The target is DNA-binding protein HU-beta from Bilophila.

Target sequence: MASKSTKKDLVQHIAKALEVSPVEAERVMLVVMRYVRRQLLEDTSVILPGIGTLAVTETAARLGRNPHTGQPVPIPPRKTIKLKVSKDLKEAMEPSETVRTGGADFDAQ

Starting minibinder sequence: PAPYARALAVKMALGGLPMHAEIAEMIERDPDAGEAMLEGYKRMAAEAVRVTEDPQLREDIRFLTTIIIEFLDRRLARVRAR

Co-folded model of the target and the binder:
């Protein structure tokens, strides 16, 4: 099935990477997440180095329809968040010419 | 002013983890260059703490940068002891 990383997985990774306790690692994670959340709530886009930019955008007001009755319903503008993936990460996700994952891949030339 | 302090806080809060990896890698490859990078990071961390007016954000930055500096100091000491 589809794999996903959890909060626990991230905390364990940080603890190992920085050689700190799980409690300290969780606090590291929360410091970063608190800052990101604060910026987004202040309408400020957030650059995530190596990943991309969390951009705050807004949809336009428009007229939708009640799917049950078919009657027009105003849809007000609302804020959304999009991830604009960095060029660096996009390039890293593309297949290489010869090696893709450290020598385990076929040479497809 | 506020734009400078905000930019520095962004750099410390969001750039710190990638930056620690760069410094750790340099410490392994060239400890003298790695130490110079670490000293630069320490100066930026101290400045970020100094200019951040919001007490919660200031404490968050202090905590994060302390953890990173302690890790990098340990890594440098290990490399130099071999």
């Amino acid at each position: 099935m589809a794999s996903k990383s959890t909060k626990k997985d991230l905390v364990q990774h940080i603890a190992k990477a920085l050689e700190v306790s799980p409690v300290e690692a969780e606090r590291v994670m929360l410091v970063v997440m608190r800052y990101v959340r604060r910026q987004l709530l202040e309408d400020t886009s957030v650059i995530l180095p190596g990943i991309g930019t969390l951009a705050v955008t807004e949809t336009a007001a428009r007229l939708g329809r009640n799917p049950h009755t078919g009657q027009p319903v105003p849809i007000p503008p609302r804020k959304t968040i999009k991830l604009k993936v960095s060029k660096d990460l996009k390039e890293a996700m593309e297949p290489s010419e010869t090696v893709r994952t450290g020598g385990a891949d076929f040479d497809a030339q | 002013p506020a734009p400078y302090a905000r930019a520095l806080a962004v750099k410390m809060a969001l750039g710190g983890l990638p930056m620690h990896a760069e410094i750790a890698e340099m410490i392994e490859r060239d400890p003298d260059a790695g130490e110079a990078m670490l000293e630069g990071y320490k100066r930026m961390a101290a400045e970020a703490v100094r200019v951040t007016e919001d007490p919660q954000l200031r404490e968050d930055i202090r905590f994060l940068t302390t953890i990173i500096i302690e890790f990098l100091d340990r890594r440098l000491a290990r490399v130099r002891a071999r």

All structures and changes in binding described here come from computation, not from experiment.

What does Phe63Asn, in helix 3 of the binder, do to binding?

Result: Predicted binding is greatly reduced, and the starting design remains the reference for comparison. Phe63 lies against target Arg27 and Val28, whereas the asparagine variant cannot be placed on the target with confidence. A short, polar amide is probably a poor substitute for a broad ring on this surface.

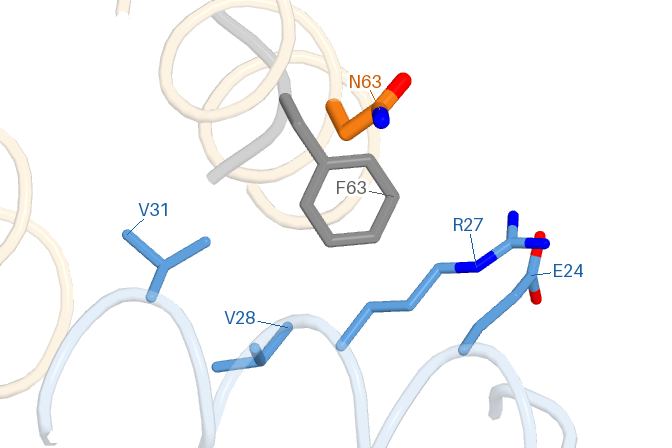
Phe63Asn, with the old side chain in gray, the new one in orange, and target Glu24, Arg27, Val28 and Val31 in blue. Each close-up shows one of several predicted models, with close polar atoms joined by dashes; only those that persist from model to model count as bonds in the text.

How does the binder fare with Leu64Trp and Arg78Ile, both in helix 3?

Result: This variant is predicted to bind far more weakly. In the reference, Leu64 nestles against target Val28 and Val31, and Arg78 forms a salt bridge with target Glu19. No reliable complex emerges for the variant. Tryptophan may crowd the valines, and isoleucine cannot pair with a negative charge, but the two effects cannot be separated.

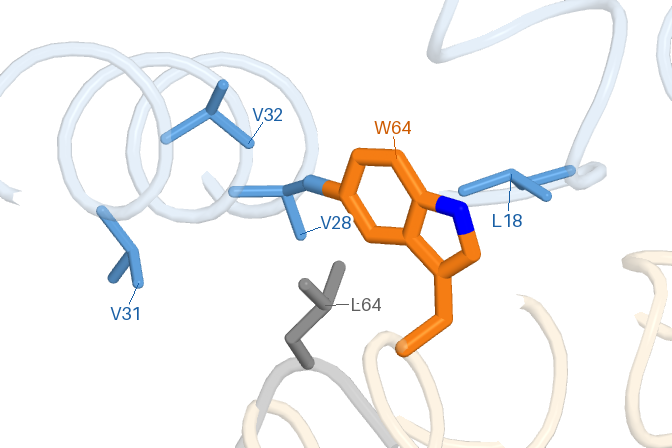
Leu64Trp beside target Leu18, Val28, Val31 and Val32.

What follows from combining Gln56Trp and Phe63Tyr in helix 3?

Result: Predicted binding is improved, and this variant becomes the reference. Binder position 56 stays peripheral, grazing target Arg38 instead of Arg34. Tyr63 keeps an aromatic ring against target Arg27 but gives up target Val28, while binder Leu17 gains contact with target Leu18. A ring bearing a hydroxyl may suit the partly polar surroundings of the arginine, although this variant alone cannot assign the credit.

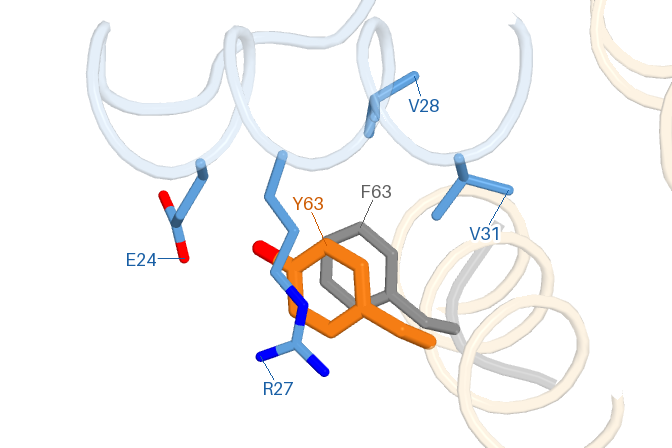
Phe63Tyr with target Glu24, Arg27, Val28 and Val31.

What happens with Phe71Ser, further along helix 3?

Result: The variant is predicted to bind more tightly, so Ser71 is carried forward. Phe71 rests against target Leu18 and Glu19; serine still touches Leu18 and adds a hydrogen bond to its backbone. Binder Leu17 also reaches target Ile14 and Val28. These gains appear to outweigh the losses: binder Ile67 leaves target Val20, and binder Arg74 and Arg75 lose salt bridges to target Glu19.

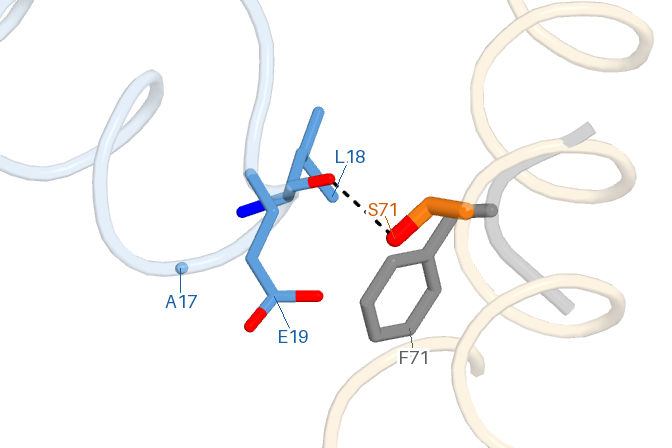
Phe71Ser next to target Ala17, Leu18 and Glu19.

What is the effect of Asp54Glu, in a binder loop, together with Asp60Val and Arg74Tyr in helix 3?

Result: The combination is expected to hurt badly and is set aside. In the reference, Asp54 and Asp60 form salt bridges with target Arg38 and Arg34 respectively, and Arg74 hydrogen-bonds to the backbone of target Leu18 and Glu19. The variant's position on the target is uncertain. Removing the charges at 60 and 74 could be responsible, as could lengthening the acid at 54.

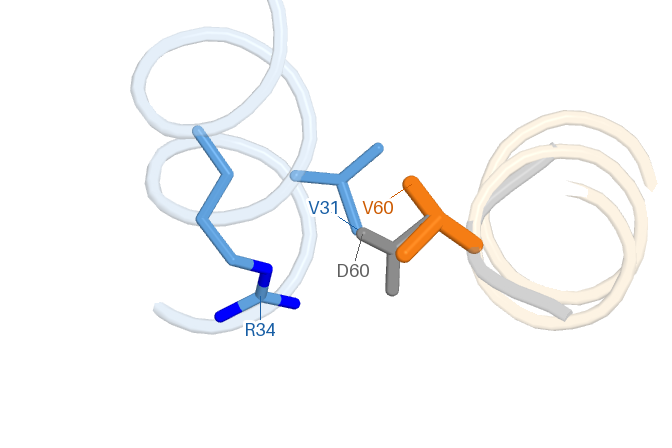
Asp60Val near target Val31 and Arg34, with the variant laid onto the reference pose.

How does Trp56Gln, which restores the starting residue early in helix 3, compare with the reference?

Result: Predicted binding is essentially unchanged, and the reference keeps Trp56. The tryptophan has no consistent partner on the target, and glutamine only brushes target Arg34. This suggests that the earlier gain from Gln56Trp and Phe63Tyr owes more to the tyrosine.

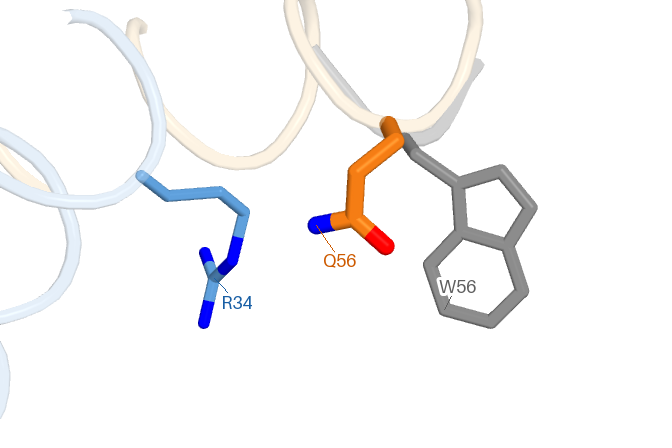
Trp56Gln alongside target Arg34.

What does Arg74Met, late in helix 3, do on its own?

Result: Much weaker binding is predicted, so Arg74 stays. Arginine donates hydrogen bonds to the backbone of target Leu18 and Glu19, whereas methionine makes no lasting contact. The salt bridge from binder Glu59 to target Arg27 also disappears. Methionine is long and flexible too, so the missing ingredient is probably arginine's polar tip.

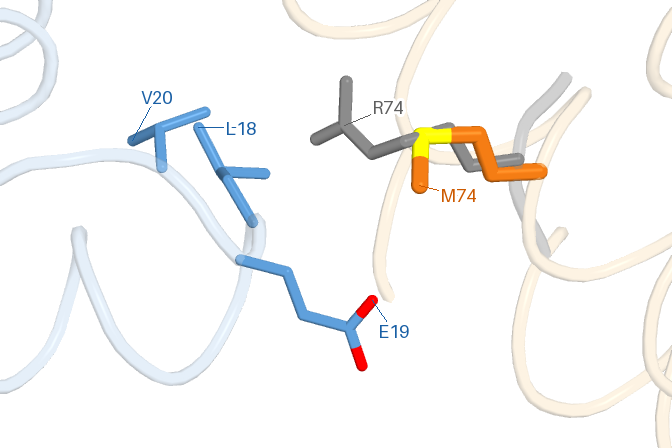
Arg74Met with target Leu18, Glu19 and Val20.

What comes of Leu14Val in helix 1, joined by Tyr63Gln and Arg75Lys in helix 3?

Result: Predicted binding falls sharply, and none of these mutations is kept. Val14 still touches target Tyr35, but trades leucine's contact with target Val46 for Pro49. Gln63 loses the tyrosine's hold on target Arg27, and binder Glu59 loses its salt bridge to the same residue. Lys75 drops faint contacts with target Ala17 and Glu19. Losing the ring at 63 is a plausible cause, given Phe63Asn, but it is not isolated here.

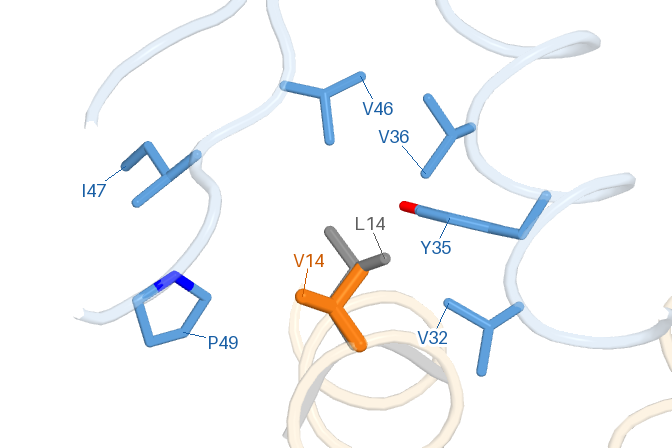
Leu14Val among target residues including Tyr35, Val46 and Pro49.

How does the binder respond to Arg74Val in helix 3?

Result: This mutation is expected to hurt greatly, and the reference stands. Short, nonpolar valine cannot replace the hydrogen bonds to the backbone of target Leu18 and Glu19, and it finds no stable contact of its own. No other interaction is lost this time, which strengthens the inference that those hydrogen bonds matter.

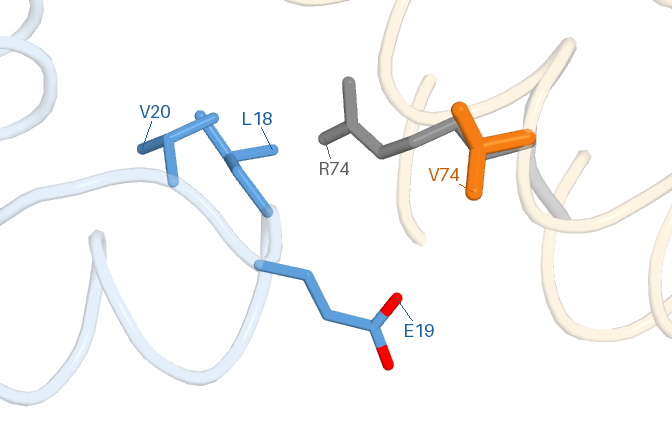
Arg74Val beside target Leu18, Glu19 and Val20.

What about Leu64Phe, in the middle of helix 3?

Result: Predicted binding is reduced, so Leu64 is retained. Phenylalanine keeps leucine's contacts with target Val28 and Val31 and extends to Val32. Elsewhere, binder Ile68 gains target Leu18, while binder Leu17 loses target Val28. The larger ring may disturb the neighboring packing; touching more of the target need not mean fitting it better.

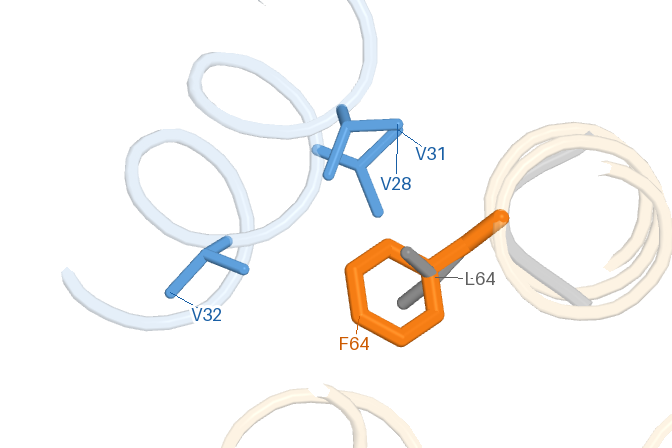
Leu64Phe against target Val28, Val31 and Val32.

What happens when Ala9Asn in helix 1 accompanies Tyr63Asp and Ser71Leu in helix 3?

Result: The variant is predicted to bind much more weakly and is dropped. In the reference, Ala9 skims target Tyr35, Tyr63 leans on target Arg27, and Ser71 hydrogen-bonds to the backbone of target Leu18. The variant yields no trustworthy arrangement from which to read contacts. Loss of the ring at 63 and of the hydroxyl at 71 may both contribute.

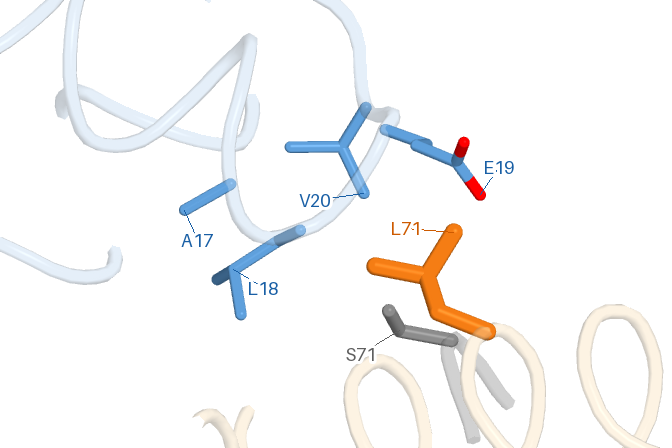
Ser71Leu near target Ala17, Leu18, Glu19 and Val20, with the variant superimposed on the reference pose.

How do Ile67Asp and Ser71Tyr act together in helix 3?

Result: Predicted binding is strongly reduced, and neither is adopted. The reference uses Ile67 to cover target Val28 and Ser71 to engage target Leu18, but the variant has no dependable docked structure. Aspartate would put a charge against a hydrophobic surface, and tyrosine is probably too long to reproduce serine's backbone hydrogen bond.

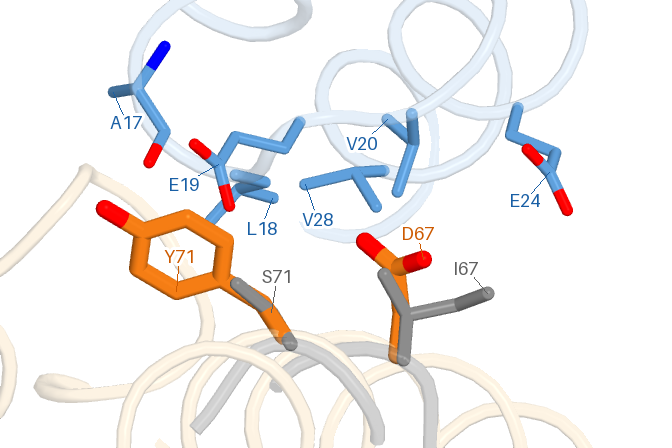
Ile67Asp and Ser71Tyr overlaid on the reference pose, with target residues including Leu18, Glu19, Glu24 and Val28.

What is the outcome of Leu14Ser in helix 1 with Leu64Ile in helix 3?

Result: The pair is expected to hurt, leaving the reference as it is. Leu14 sits against target Tyr35 and Val46, whereas serine makes only glancing contact with target Ile47 and Pro49. Ile64 preserves the contacts with target Val28 and Val31, and binder Pro18 gains target Pro49. Lost hydrophobic packing at 14 seems the likelier cause, though isoleucine's different branching could also matter.

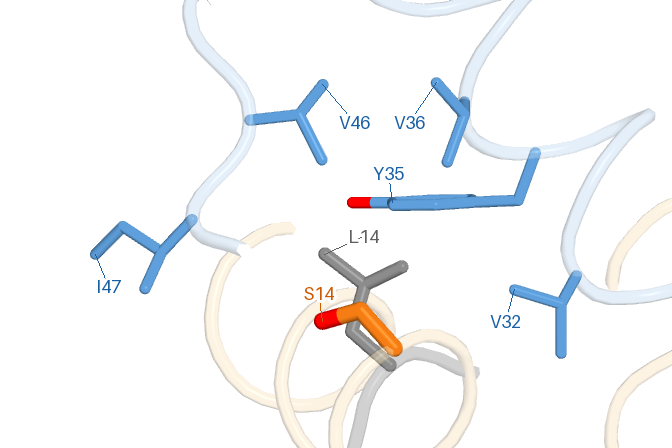
Leu14Ser with target Val32, Tyr35, Val36, Val46 and Ile47.

What do Tyr63Ser and Ile67Phe, a turn apart in helix 3, do to binding?

Result: A large loss of binding is predicted, and both are discarded. Tyr63 and Ile67 meet target Arg27 and Val28 respectively in the reference; how the variant would sit is unresolved. Serine may be too small to cover the arginine and phenylalanine too bulky beside the valine. The new ring at 67 does not appear to make up for the one removed at 63.

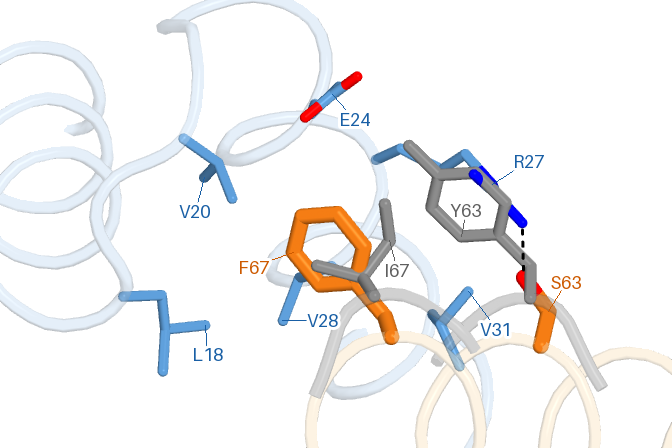
Tyr63Ser and Ile67Phe facing target residues including Glu24, Arg27 and Val28.

How does Arg6Ile in helix 1 fare alongside Leu57Tyr and Leu64Arg in helix 3?

Result: The variant is predicted to bind far more weakly and is not kept. In the reference, Arg6 lightly touches target Tyr35 and Thr44, Leu57 lies against target Tyr35, and Leu64 meets target Val28 and Val31. No convincing complex is obtained with the mutations. Burying arginine's charge against the valines is a likely penalty, but the other changes may share the blame.

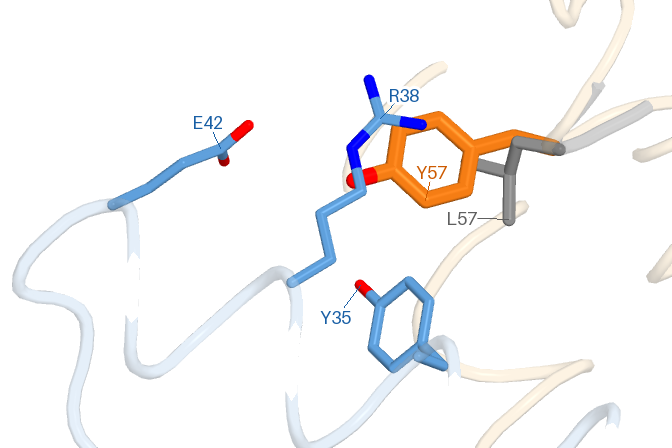
Leu57Tyr near target Tyr35, Arg38 and Glu42, with the variant placed on the reference pose.

What follows from Val10Arg and Ala13Val in helix 1, plus Trp56Gln in helix 3?

Result: Predicted binding is improved, and all three mutations enter the reference. Val13 keeps alanine's contact with target Tyr35 and also reaches Val32. Arg10 still lies against target Tyr35, though the backbone hydrogen bond made by Val10 is gone. Gln56 now rests on target Arg34, and binder Ile67 gains target Glu24. Because Trp56Gln alone makes little difference, the benefit probably involves helix 1, perhaps through fuller hydrophobic packing at 13, but neither mutation there is tested alone.

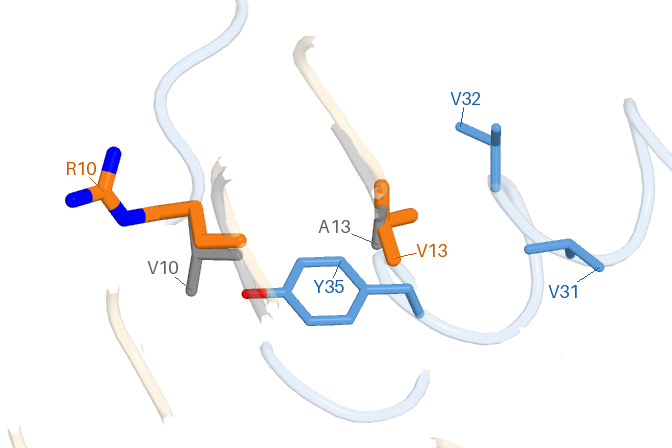
Ala13Val and Val10Arg beside target Val31, Val32 and Tyr35.

What is the effect of Met26Arg in helix 1?

Result: Predicted binding stays about the same, and the reference keeps Met26. Neither side chain makes persistent contact with the target, so the added charge presumably has little to act on there.

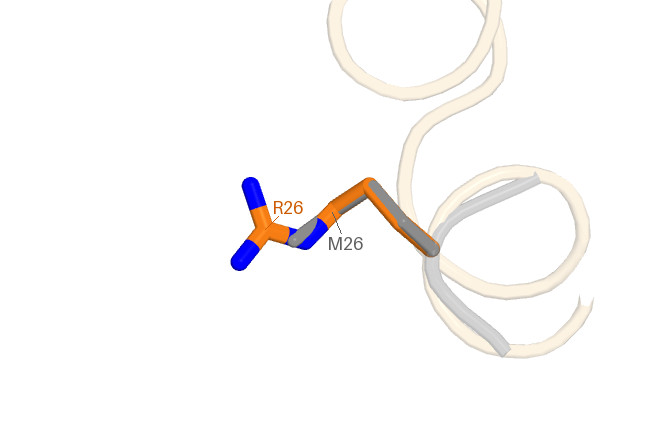
Met26Arg, with no target residue close enough to be drawn.

The best design overall carries Val10Arg, Ala13Val, Phe63Tyr and Phe71Ser, with position 56 back at its starting glutamine. It is predicted to bind far more tightly than the starting design, and its interface is modelled with confidence.

Final minibinder sequence: PAPYARALARKMVLGGLPMHAEIAEMIERDPDAGEAMLEGYKRMAAEAVRVTEDPQLREDIRYLTTIIIESLDRRLARVRAR

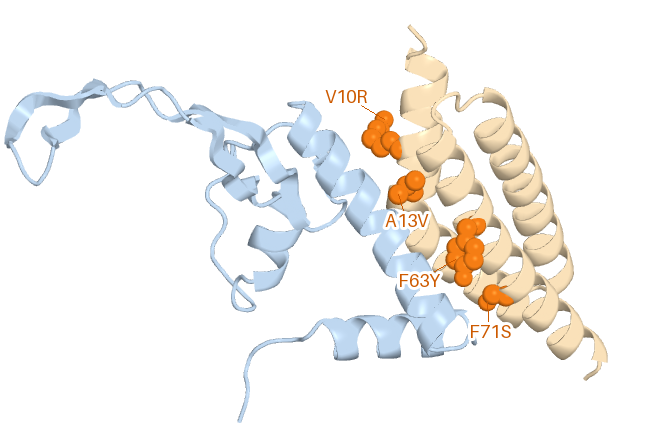
The whole final complex, with the target in pale blue, the binder in pale orange and the side chains that differ from the start as orange spheres.

For this target, the predictions favor a closely fitted hydrophobic center built from binder helices 1 and 3. Binder Leu64 and Ile67 together cover target Val28 and Val31, and binder Leu17 meets target Ile14, Leu18 and Val28. Binder Arg10, Val13, Leu14 and Leu57 gather around target Tyr35. Medium-sized aliphatic side chains suit most of this surface, with leucine preferred over phenylalanine at 64. Position 63 appears to need an aromatic ring against target Arg27, probably best supplied by tyrosine.

Around that center, the predictions favor specific polar partners: a small hydrogen-bonding serine at binder position 71 and an arginine at 74, which between them engage the backbone of target Leu18 and Glu19. The best design also keeps salt bridges from binder Asp54, Glu59, Asp60 and Arg78 to target Arg38, Arg27, Arg34 and Glu19 respectively, though none is tested alone. Binder positions 26 and 56 tolerate the changes tried.

The clearest things to avoid are losing the ring at binder position 63, a nonpolar residue at 74 and extra bulk at 64. Evidence from combined mutations also argues against charges at 64 or 67 and against shrinking Leu14.